Mutational analysis of a nanobody against a Bradyrhizobium DUF6894 domain-containing protein

Target sequence: MPRYFFHISDSSSLDDAGTELPDIAAARAEAVQMSGQIIKQGSMGNLWKDIPWEMKVTDGPLPHGRTLFVLRFTALQSEPPS

Starting nanobody sequence: QVQLVESGGGLVQPRGSLRLSCAASGFTSEILRVSWYRQAPGKEREMVSTIGWATGSTNYSDSVKGRFTISRDNAKNTVYLHMNSLKPEDTAVYYCNAFTFGGNPWGQGTQVTVSS

Here is the predicted structure of the unmutated complex.
């Protein structure tokens, strides 16, 4: 069963353990689930108070793993009229 | 910050059993997964088992499959490693590690010694 590694753009949050999942569709679903948990909690992943971040998913631990896909999260607020 | 404290290590006979605990404190809502690692003298630290904090999904290294079980008590913010059928080659310092949005903190480790 393939193993997928879910890294958060802050370099201090690299995934060395990984998760066994049946395929890349399952890896995409897991990445969405984890990212949603981070955004929902709001304390560290609050897009209105924190910088933009991304989740990079690889097929091995860095630096040796190849990037399979990236989820990027940002919030943009329109400037109010003057 | 998340802080982790391991406990439950000790001296045990071959084929014996032991339960390790990893108590998490601080910003525990930021935890995404908890893993157990071990490091034997003169060897590199290796992953033993992993559990998803919210999902409960588990993974095991081949060397411990069928013998070790990882679990979580949500009410106590504690992850357990139930070790059965212990062998001398399981002798190591066992560390827990949290994967969080803001970092990957480690515990101090707990010694497990399996000797006849």
């Amino acid at each position: 069963m393939p193993r997928y590694f879910f890294h958060i753009s802050d370099s201090s949050s690299l995934d060395d353990a990984g998760t066994e999942l049946p395929d890349i569709a399952a890896a995409r679903a897991e990445a969405v689930q984890m990212s949603g948990q981070i955004i929902k909690q709001g304390s560290m992943g609050n897009l209105w108070k924190d910088i933009p971040w991304e989740m990079k998913v690889t097929d091995g631990p860095l630096p040796h793993g190849r990037t399979l896909f990236v989820l990027r999260f940002t919030a943009l607020q329109s400037e109010p009229p003057s | 910050q998340v802080q982790l404290v391991e406990s439950g290590g000790g001296l045990v006979q071959p084929r014996g059993s032991l339960r390790l605990s990893c108590a998490a404190s601080g910003f525990t809502s930021e935890i995404l997964r908890v893993s157990w690692y071990r490091q034997a003298p003169g060897k590199e630290r290796e992953m033993v088992s992993t559990i998803g904090w919210a999902t409960g999904s588990t993974n095991y290294s081949d060397s411990v499959k069928g013998r070790f079980t990882i679990s979580r008590d949500n009410a106590k913010n504690t992850v357990y490693l139930h070790m059965n059928s212990l062998k001398p080659e399981d002798t190591a310092v066992y560390y827990c590690n949290a994967f969080t949005f803001g970092g990957n903190p480690w515990g101090q480790g707990t010694q497990v010694t399996v000797s006849s």

The site on the target combines a loop running from Ser12 to Leu21, a helix bearing Met34, Gln37 and Ile38, and a nonpolar patch around Ile8, Met44 and Trp53. The binder's CDR1 meets the helix and loop, CDR2 the end of the loop, and CDR3 the start of the loop and the patch. Numbering is sequential along each chain, not by an antibody scheme.

All structures and binding outcomes here are computed, and none is measured. Each mutant is made from the template, the best binder so far, and compared with it.

(1) L32I, N59Y and G102H replace a leucine lying against target Met34, Gln37 and Ile38, an asparagine bonded to the target's Glu20 backbone, and a glycine with little contact. In summary, the prediction is a setback. The mutant has no reliable modelled placement, so contacts cannot identify the cause.

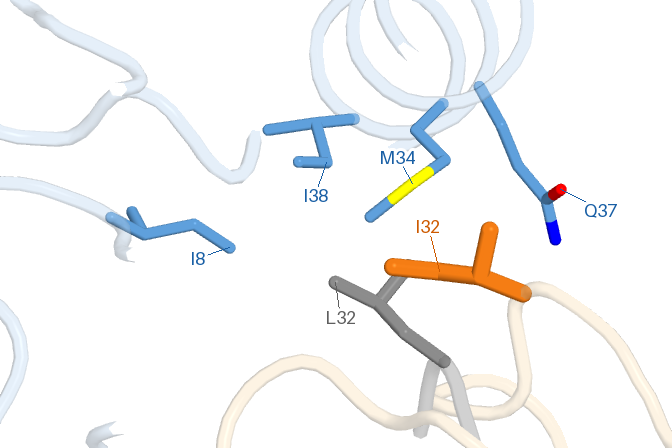
L32I beside target Met34, Gln37 and Ile38, with the old side chain gray, the new one orange and target residues blue. Throughout, dashed lines are the polar contacts of just the one model drawn; the discussion ignores those that don't recur across predictions.

(2) E30L and L32R alter the glutamate that hydrogen-bonds to target Ser43 and the leucine on the target helix. Predicted affinity stands below that of the template. No dependable complex emerges. Losing the hydrogen bond or bringing a charge toward the nonpolar target Met34 and Ile38 could each be costly.

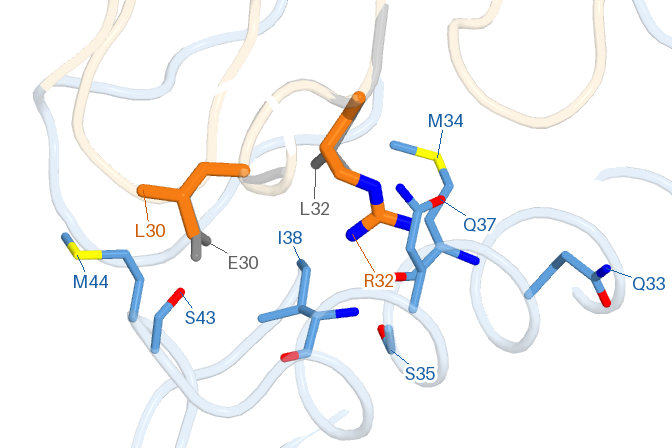
L32R and E30L, laid onto the template's pose, with target Met34, Gln37, Ile38 and Ser43.

(3) F99V and F101Y change two rings, the first touching target Ile8, Ser13 to Asp15 and Met34, the second Ile8, Ile38, Met44, Gly45 and Trp53. If we introduce them, the model shows looser binding. The binding geometry is uncertain, but valine may leave a gap, or tyrosine's hydroxyl may suit the nonpolar patch poorly.

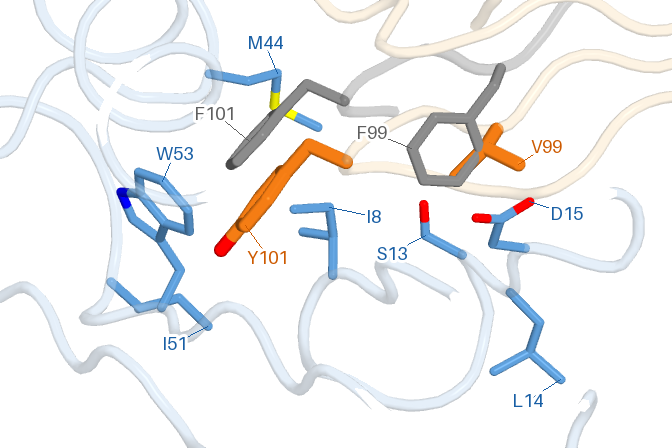
F101Y and F99V with target Ile8, Leu14, Met44 and Trp53.

(4) S29Y, F101Y and N104R affect a serine grazing target Gln37 and Gln41, the ring on the patch, and an asparagine bonded to the target's Leu14 backbone. The computed result is a setback, with no well-defined placement. Both mutants carrying Tyr101 fare poorly, although neither isolates it.

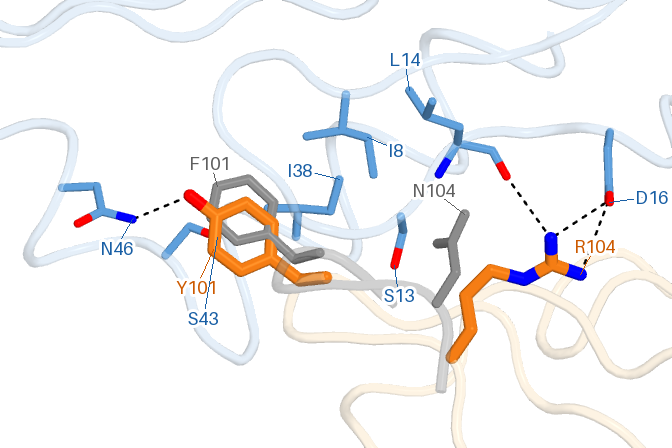
F101Y and N104R with target Ile8, Ser13, Leu14 and Ile38.

(5) A54V enlarges an alanine that just reaches target Gln37, and F101S removes the ring from the patch. Predicted affinity is about level with that of the template, which is retained. Binder Val54 rests on target Gln37 and Ser101 on target Ile38, while CDR1 loses hydrogen bonds to target Ser43 and Gln37. The valine may offset these losses, or the ring may matter less than its contacts suggest.

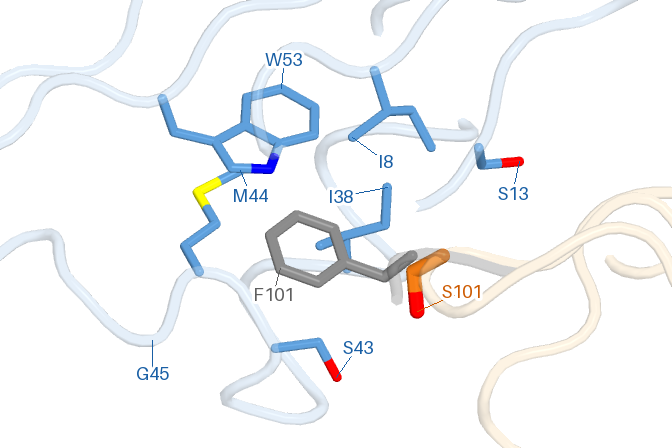
F101S with target Ile8, Ile38, Met44 and Trp53.

(6) E30F, F99Y and G103E replace the partner of target Ser43, the ring against the target loop, and a glycine whose backbone bonds to target Ser13. With these mutations, we expect looser binding. The complex cannot be modelled confidently, so crowding by the larger side chains is only a possible explanation.

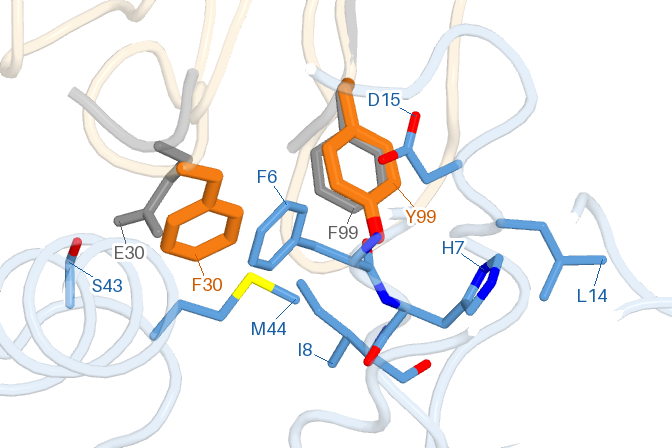
F99Y and E30F with target Ile8, Asp15, Ser43 and Met44.

(7) E30S, F101G and G102F shorten the partner of target Ser43 and move the ring from the patch to a position skimming target Ser12, Ser13 and Met44. The prediction amounts to a neutral change, and the template stays. Binder Ser30 and Gly101 make little contact, but Phe102 lies against target Ser43, and the binder's Ser29 backbone bonds to target Gln37. These gains may balance the losses.

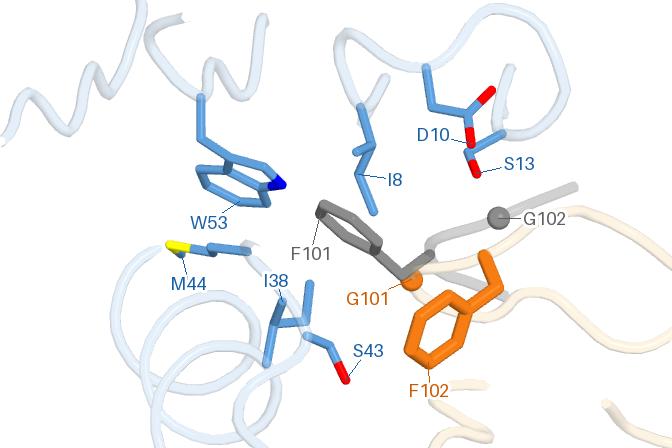
F101G and G102F with target Ile8, Ile38, Ser43 and Met44.

(8) R33K, A54V and G102F change an arginine that forms a salt bridge with target Asp15 and hydrogen bonds with Thr19 and the Gly18 backbone, along with two small, marginally engaged residues. Predicted affinity stands above the template's, and this mutant becomes the template. Binder Lys33 keeps arginine's partners, Val54 meets target Gln37, and Phe102 covers target Met44. Binder Tyr37, Met47 and Thr55 gain contacts with target Asp16, Ala17 and Glu30, respectively, though hydrogen bonds to target Gln37 and Glu20 disappear. Added nonpolar burial and closer framework seating plausibly help, but no mutation is isolated.

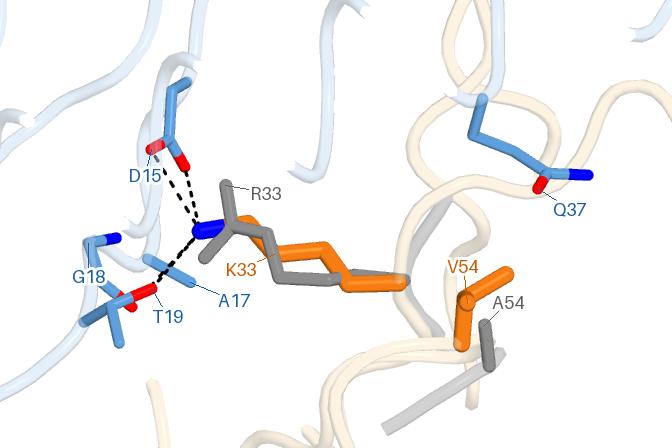
R33K and A54V with target Asp15, Gly18, Thr19 and Gln37.

(9) N59Y, F99Q and N104H replace the asparagine on target Thr19 and Glu20, the ring against the target loop, and the partner of the target's Leu14 backbone. If we introduce them, the model shows much looser binding. Binder Tyr59 hydrogen-bonds to target Arg3, Gln99 to the target backbone at Phe6 and Ser13, and His104 to that backbone at Ser12. These bonds probably fail to repay the ring's lost packing on target Ile8, Leu14 and Met34, although the other mutations may contribute.

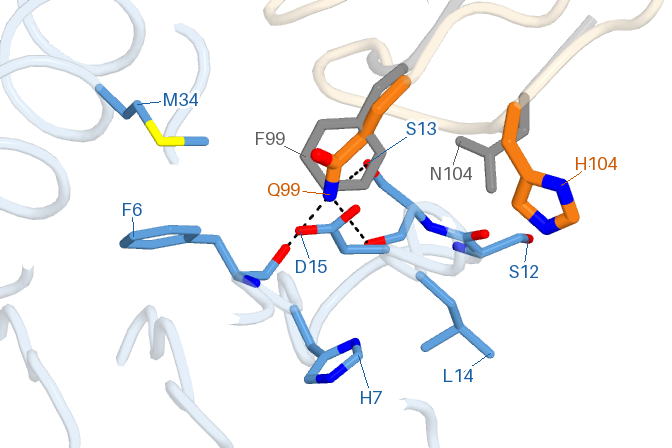
F99Q and N104H with target Phe6, Ser12, Ser13 and Asp15.

(10) K33R and T55S alter the lysine paired with target Asp15 and the threonine bonded to target Glu30. In summary, the prediction is a setback. Binder Arg33 keeps the salt bridge but misses target Gly18, Ser55 hardly reaches target Glu30, and Tyr37 loses its bond to target Asp16. The bulkier arginine may disturb the fit along the loop.

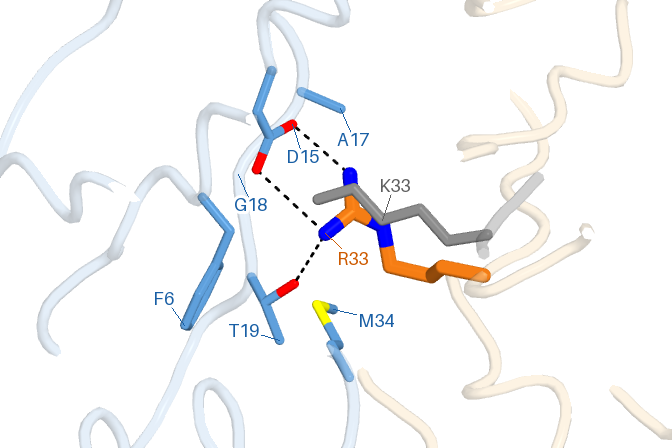
K33R with target Asp15, Gly18 and Thr19.

(11) T55S and S57T change two binder residues that both hydrogen-bond to target Glu30. Computed affinity is roughly level with that of the template, which remains in place. Neither new residue holds that bond, while the binder's Ile31 backbone regains one to target Gln37. Tolerance of Ser55 here points toward arginine as the liability in mutant 10.

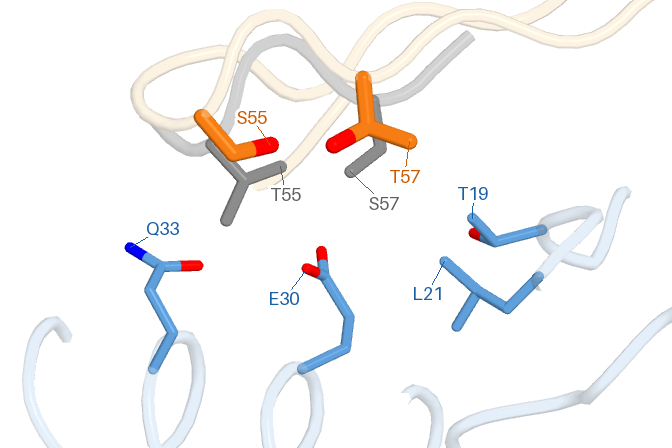
S57T and T55S with target Thr19, Leu21, Glu30 and Gln33.

(12) K33R and F101G replace the lysine at target Asp15 and the ring on the patch. With this pair, we expect much looser binding. Binder Arg33 keeps lysine's polar contacts and adds target Met34, but Gly101 scarcely meets the patch, and binder Tyr37 and Val54 lose contacts with target Asp16 and Gln37. Since Gly101 is tolerated in mutant 7, where Phe102 arrives with it, the cost of removing the ring may depend on compensating gains.

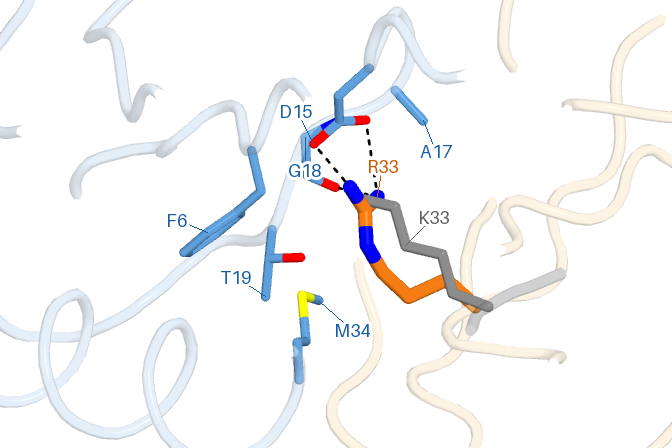
K33R with target Asp15, Thr19 and Met34.

(13) G52S and T55S affect a glycine without lasting target contact and the threonine bonded to target Glu30. The computed result is an improvement, and the mutant becomes the template. Both serines hydrogen-bond to target Glu30, and binder Val54 extends onto target Gln33 and Met34. Paired hydroxyls suit a carboxylate. Because earlier T55S mutants bring no gain, Ser52 is the likelier contributor, alone or with Ser55.

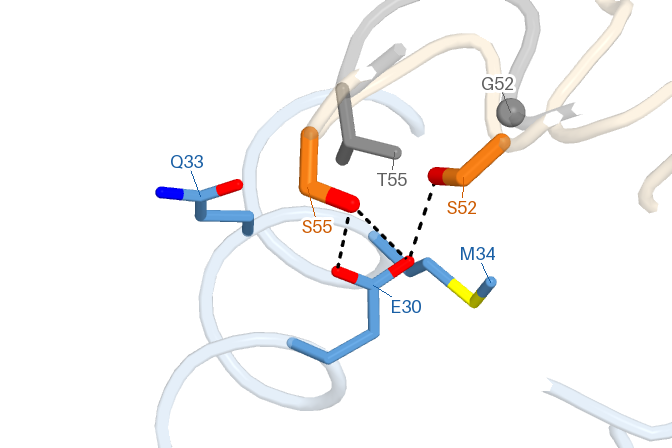
T55S and G52S with target Glu30, Gln33 and Met34.

(14) W53S, S57I and T58I replace a tryptophan with no persistent contact, a serine now only brushing target Thr19 to Leu21, and a threonine grazing target Glu20. Predicted affinity stands above the template's, and all three are carried forward. Binder Ile57 packs against target Leu21, Ser53 and Ile58 make no stable contact, and binder Glu30 recovers its bond to target Ser43. The new aliphatic pairing is a plausible cause, though indirect effects of the other mutations remain possible.

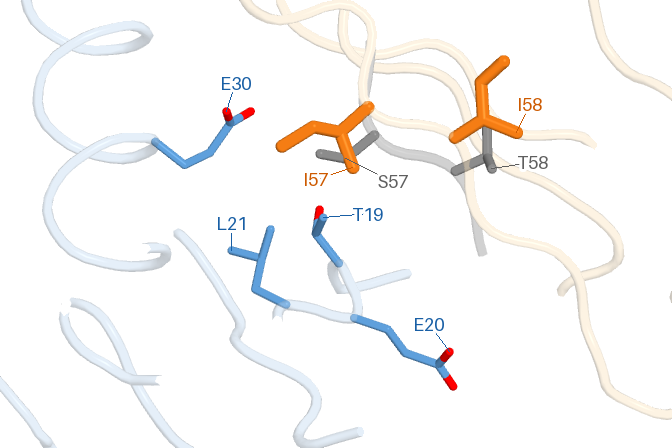
S57I and T58I with target Thr19, Glu20 and Leu21.

(15) E30D, V54I and N59E alter the glutamate on target Ser43 and Met44, the valine on the target helix, and the asparagine on target Thr19 and Glu20. If we introduce them, the model shows much looser binding. Binder Asp30 and Ile54 lose packing on target Met44 and Met34, respectively. Binder Glu59 forms a salt bridge with target Arg3 but also sits close to the negative target Glu20. Repulsion and lost packing may outweigh the bridge, and framework contacts with target Asp16 and Ala17 also lapse.

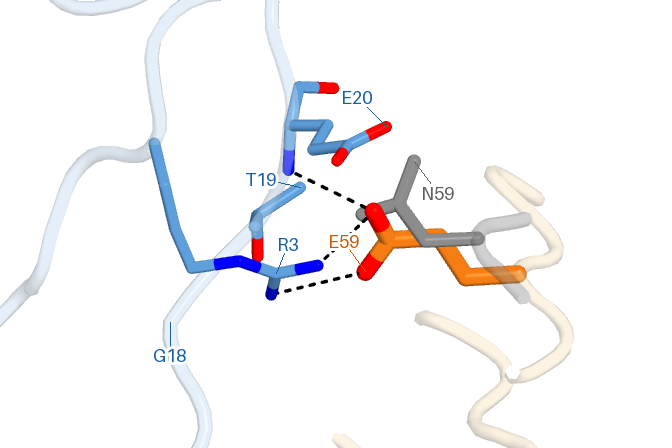
N59E with target Arg3, Thr19 and Glu20.

(16) E30V and N59L remove the side chains that hydrogen-bond to target Ser43 and the Glu20 backbone. The prediction amounts to a setback. Binder Val30 lies against target Gln37 and Ile38, and Leu59 against target Arg3 and Glu20, while binder Ser29 loses its bonds to the helix. Nonpolar contact appears to be a poor substitute for this set of hydrogen bonds.

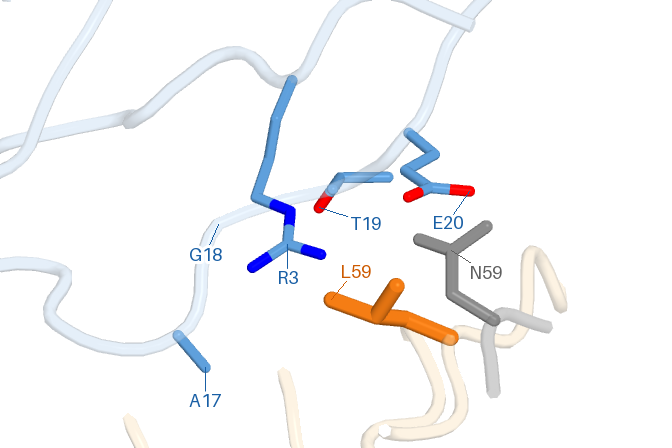
N59L with target Arg3, Thr19 and Glu20.

(17) E30D, F101S and F102T shorten the glutamate at target Ser43 and remove the rings on the patch and on target Ser43 and Met44. Modelled affinity is about level with that of the template, which is kept. Binder Asp30 and Thr102 make only glancing contact, and Ser101 meets target Ile38. Binder Phe99 gains packing on target Phe6 and Met34, which may compensate, though the contacts do not fully explain this tolerance.

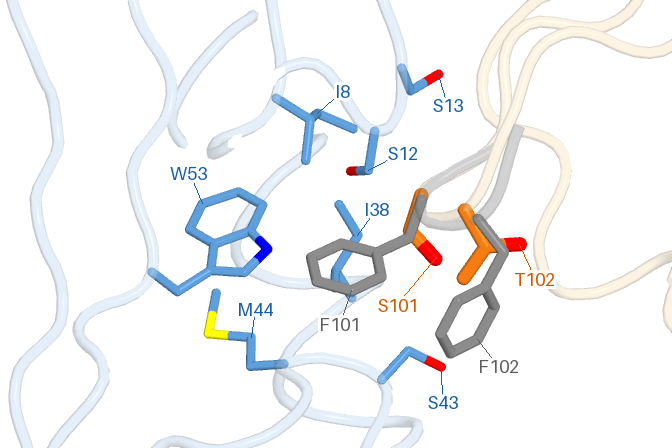
F101S and F102T with target Ser13, Ile38, Ser43 and Met44.

(18) S52F, S55I and F101V replace both serines bonded to target Glu30 and the ring on the patch. With these mutations, we expect much looser binding. No trustworthy placement is found. Bulky nonpolar groups probably crowd the target carboxylate and deprive it of partners, although Val101 may share the blame.

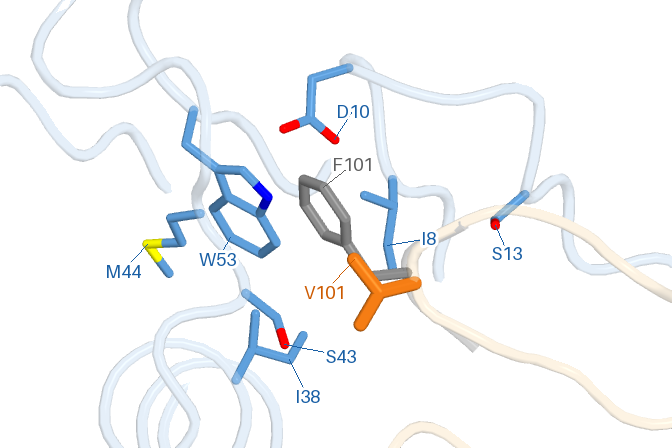
F101V with target Ile8, Ile38, Met44 and Trp53.

The best design is mutant 14, which is predicted to bind far better than the starting nanobody. It carries R33K, G52S, W53S, A54V, T55S, S57I, T58I and G102F, and its interface is modelled with confidence.

Final sequence: QVQLVESGGGLVQPRGSLRLSCAASGFTSEILKVSWYRQAPGKEREMVSTISSVSGIINYSDSVKGRFTISRDNAKNTVYLHMNSLKPEDTAVYYCNAFTFFGNPWGQGTQVTVSS

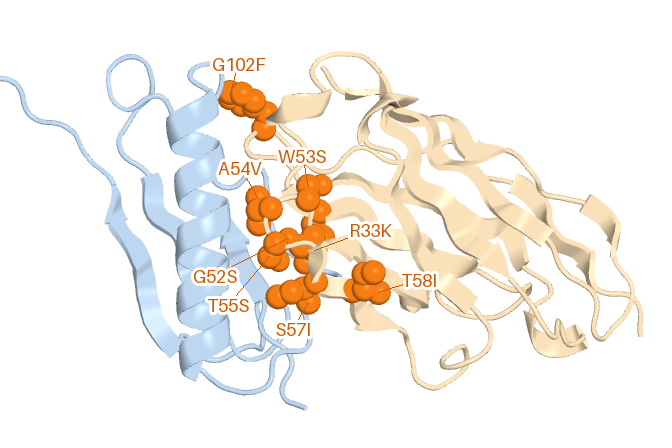
The final complex, with the target pale blue, the binder pale orange and side chains that differ from the start as orange spheres.

Along the target loop, the predictions favor well-fitted polar partners: binder Lys33 for target Asp15, Gly18 and Thr19, framework Tyr37 for target Asp16, and a neutral Asn59 for the target's Glu20 backbone. CDR3 adds hydrogen bonds to target Ser13 and Leu14. Elsewhere, they favor small hydroxyl side chains at binder positions 52 and 55 for target Glu30, and retain the binder's own Glu30 for target Ser43.

Nonpolar packing comes from binder Leu32 and Val54 on the helix, Ile57 on target Leu21, and Phe99 on target Ile8 and Leu14. Binder Phe101 and Phe102 cover the patch and its rim, although smaller residues are tolerated there in some combinations.

The predictions argue against replacing binder Phe99 or Asn59, restoring arginine at 33, placing tyrosine at 101, or putting bulky nonpolar groups at 52 and 55. Each of these preferences is inferred from mutations made in combination.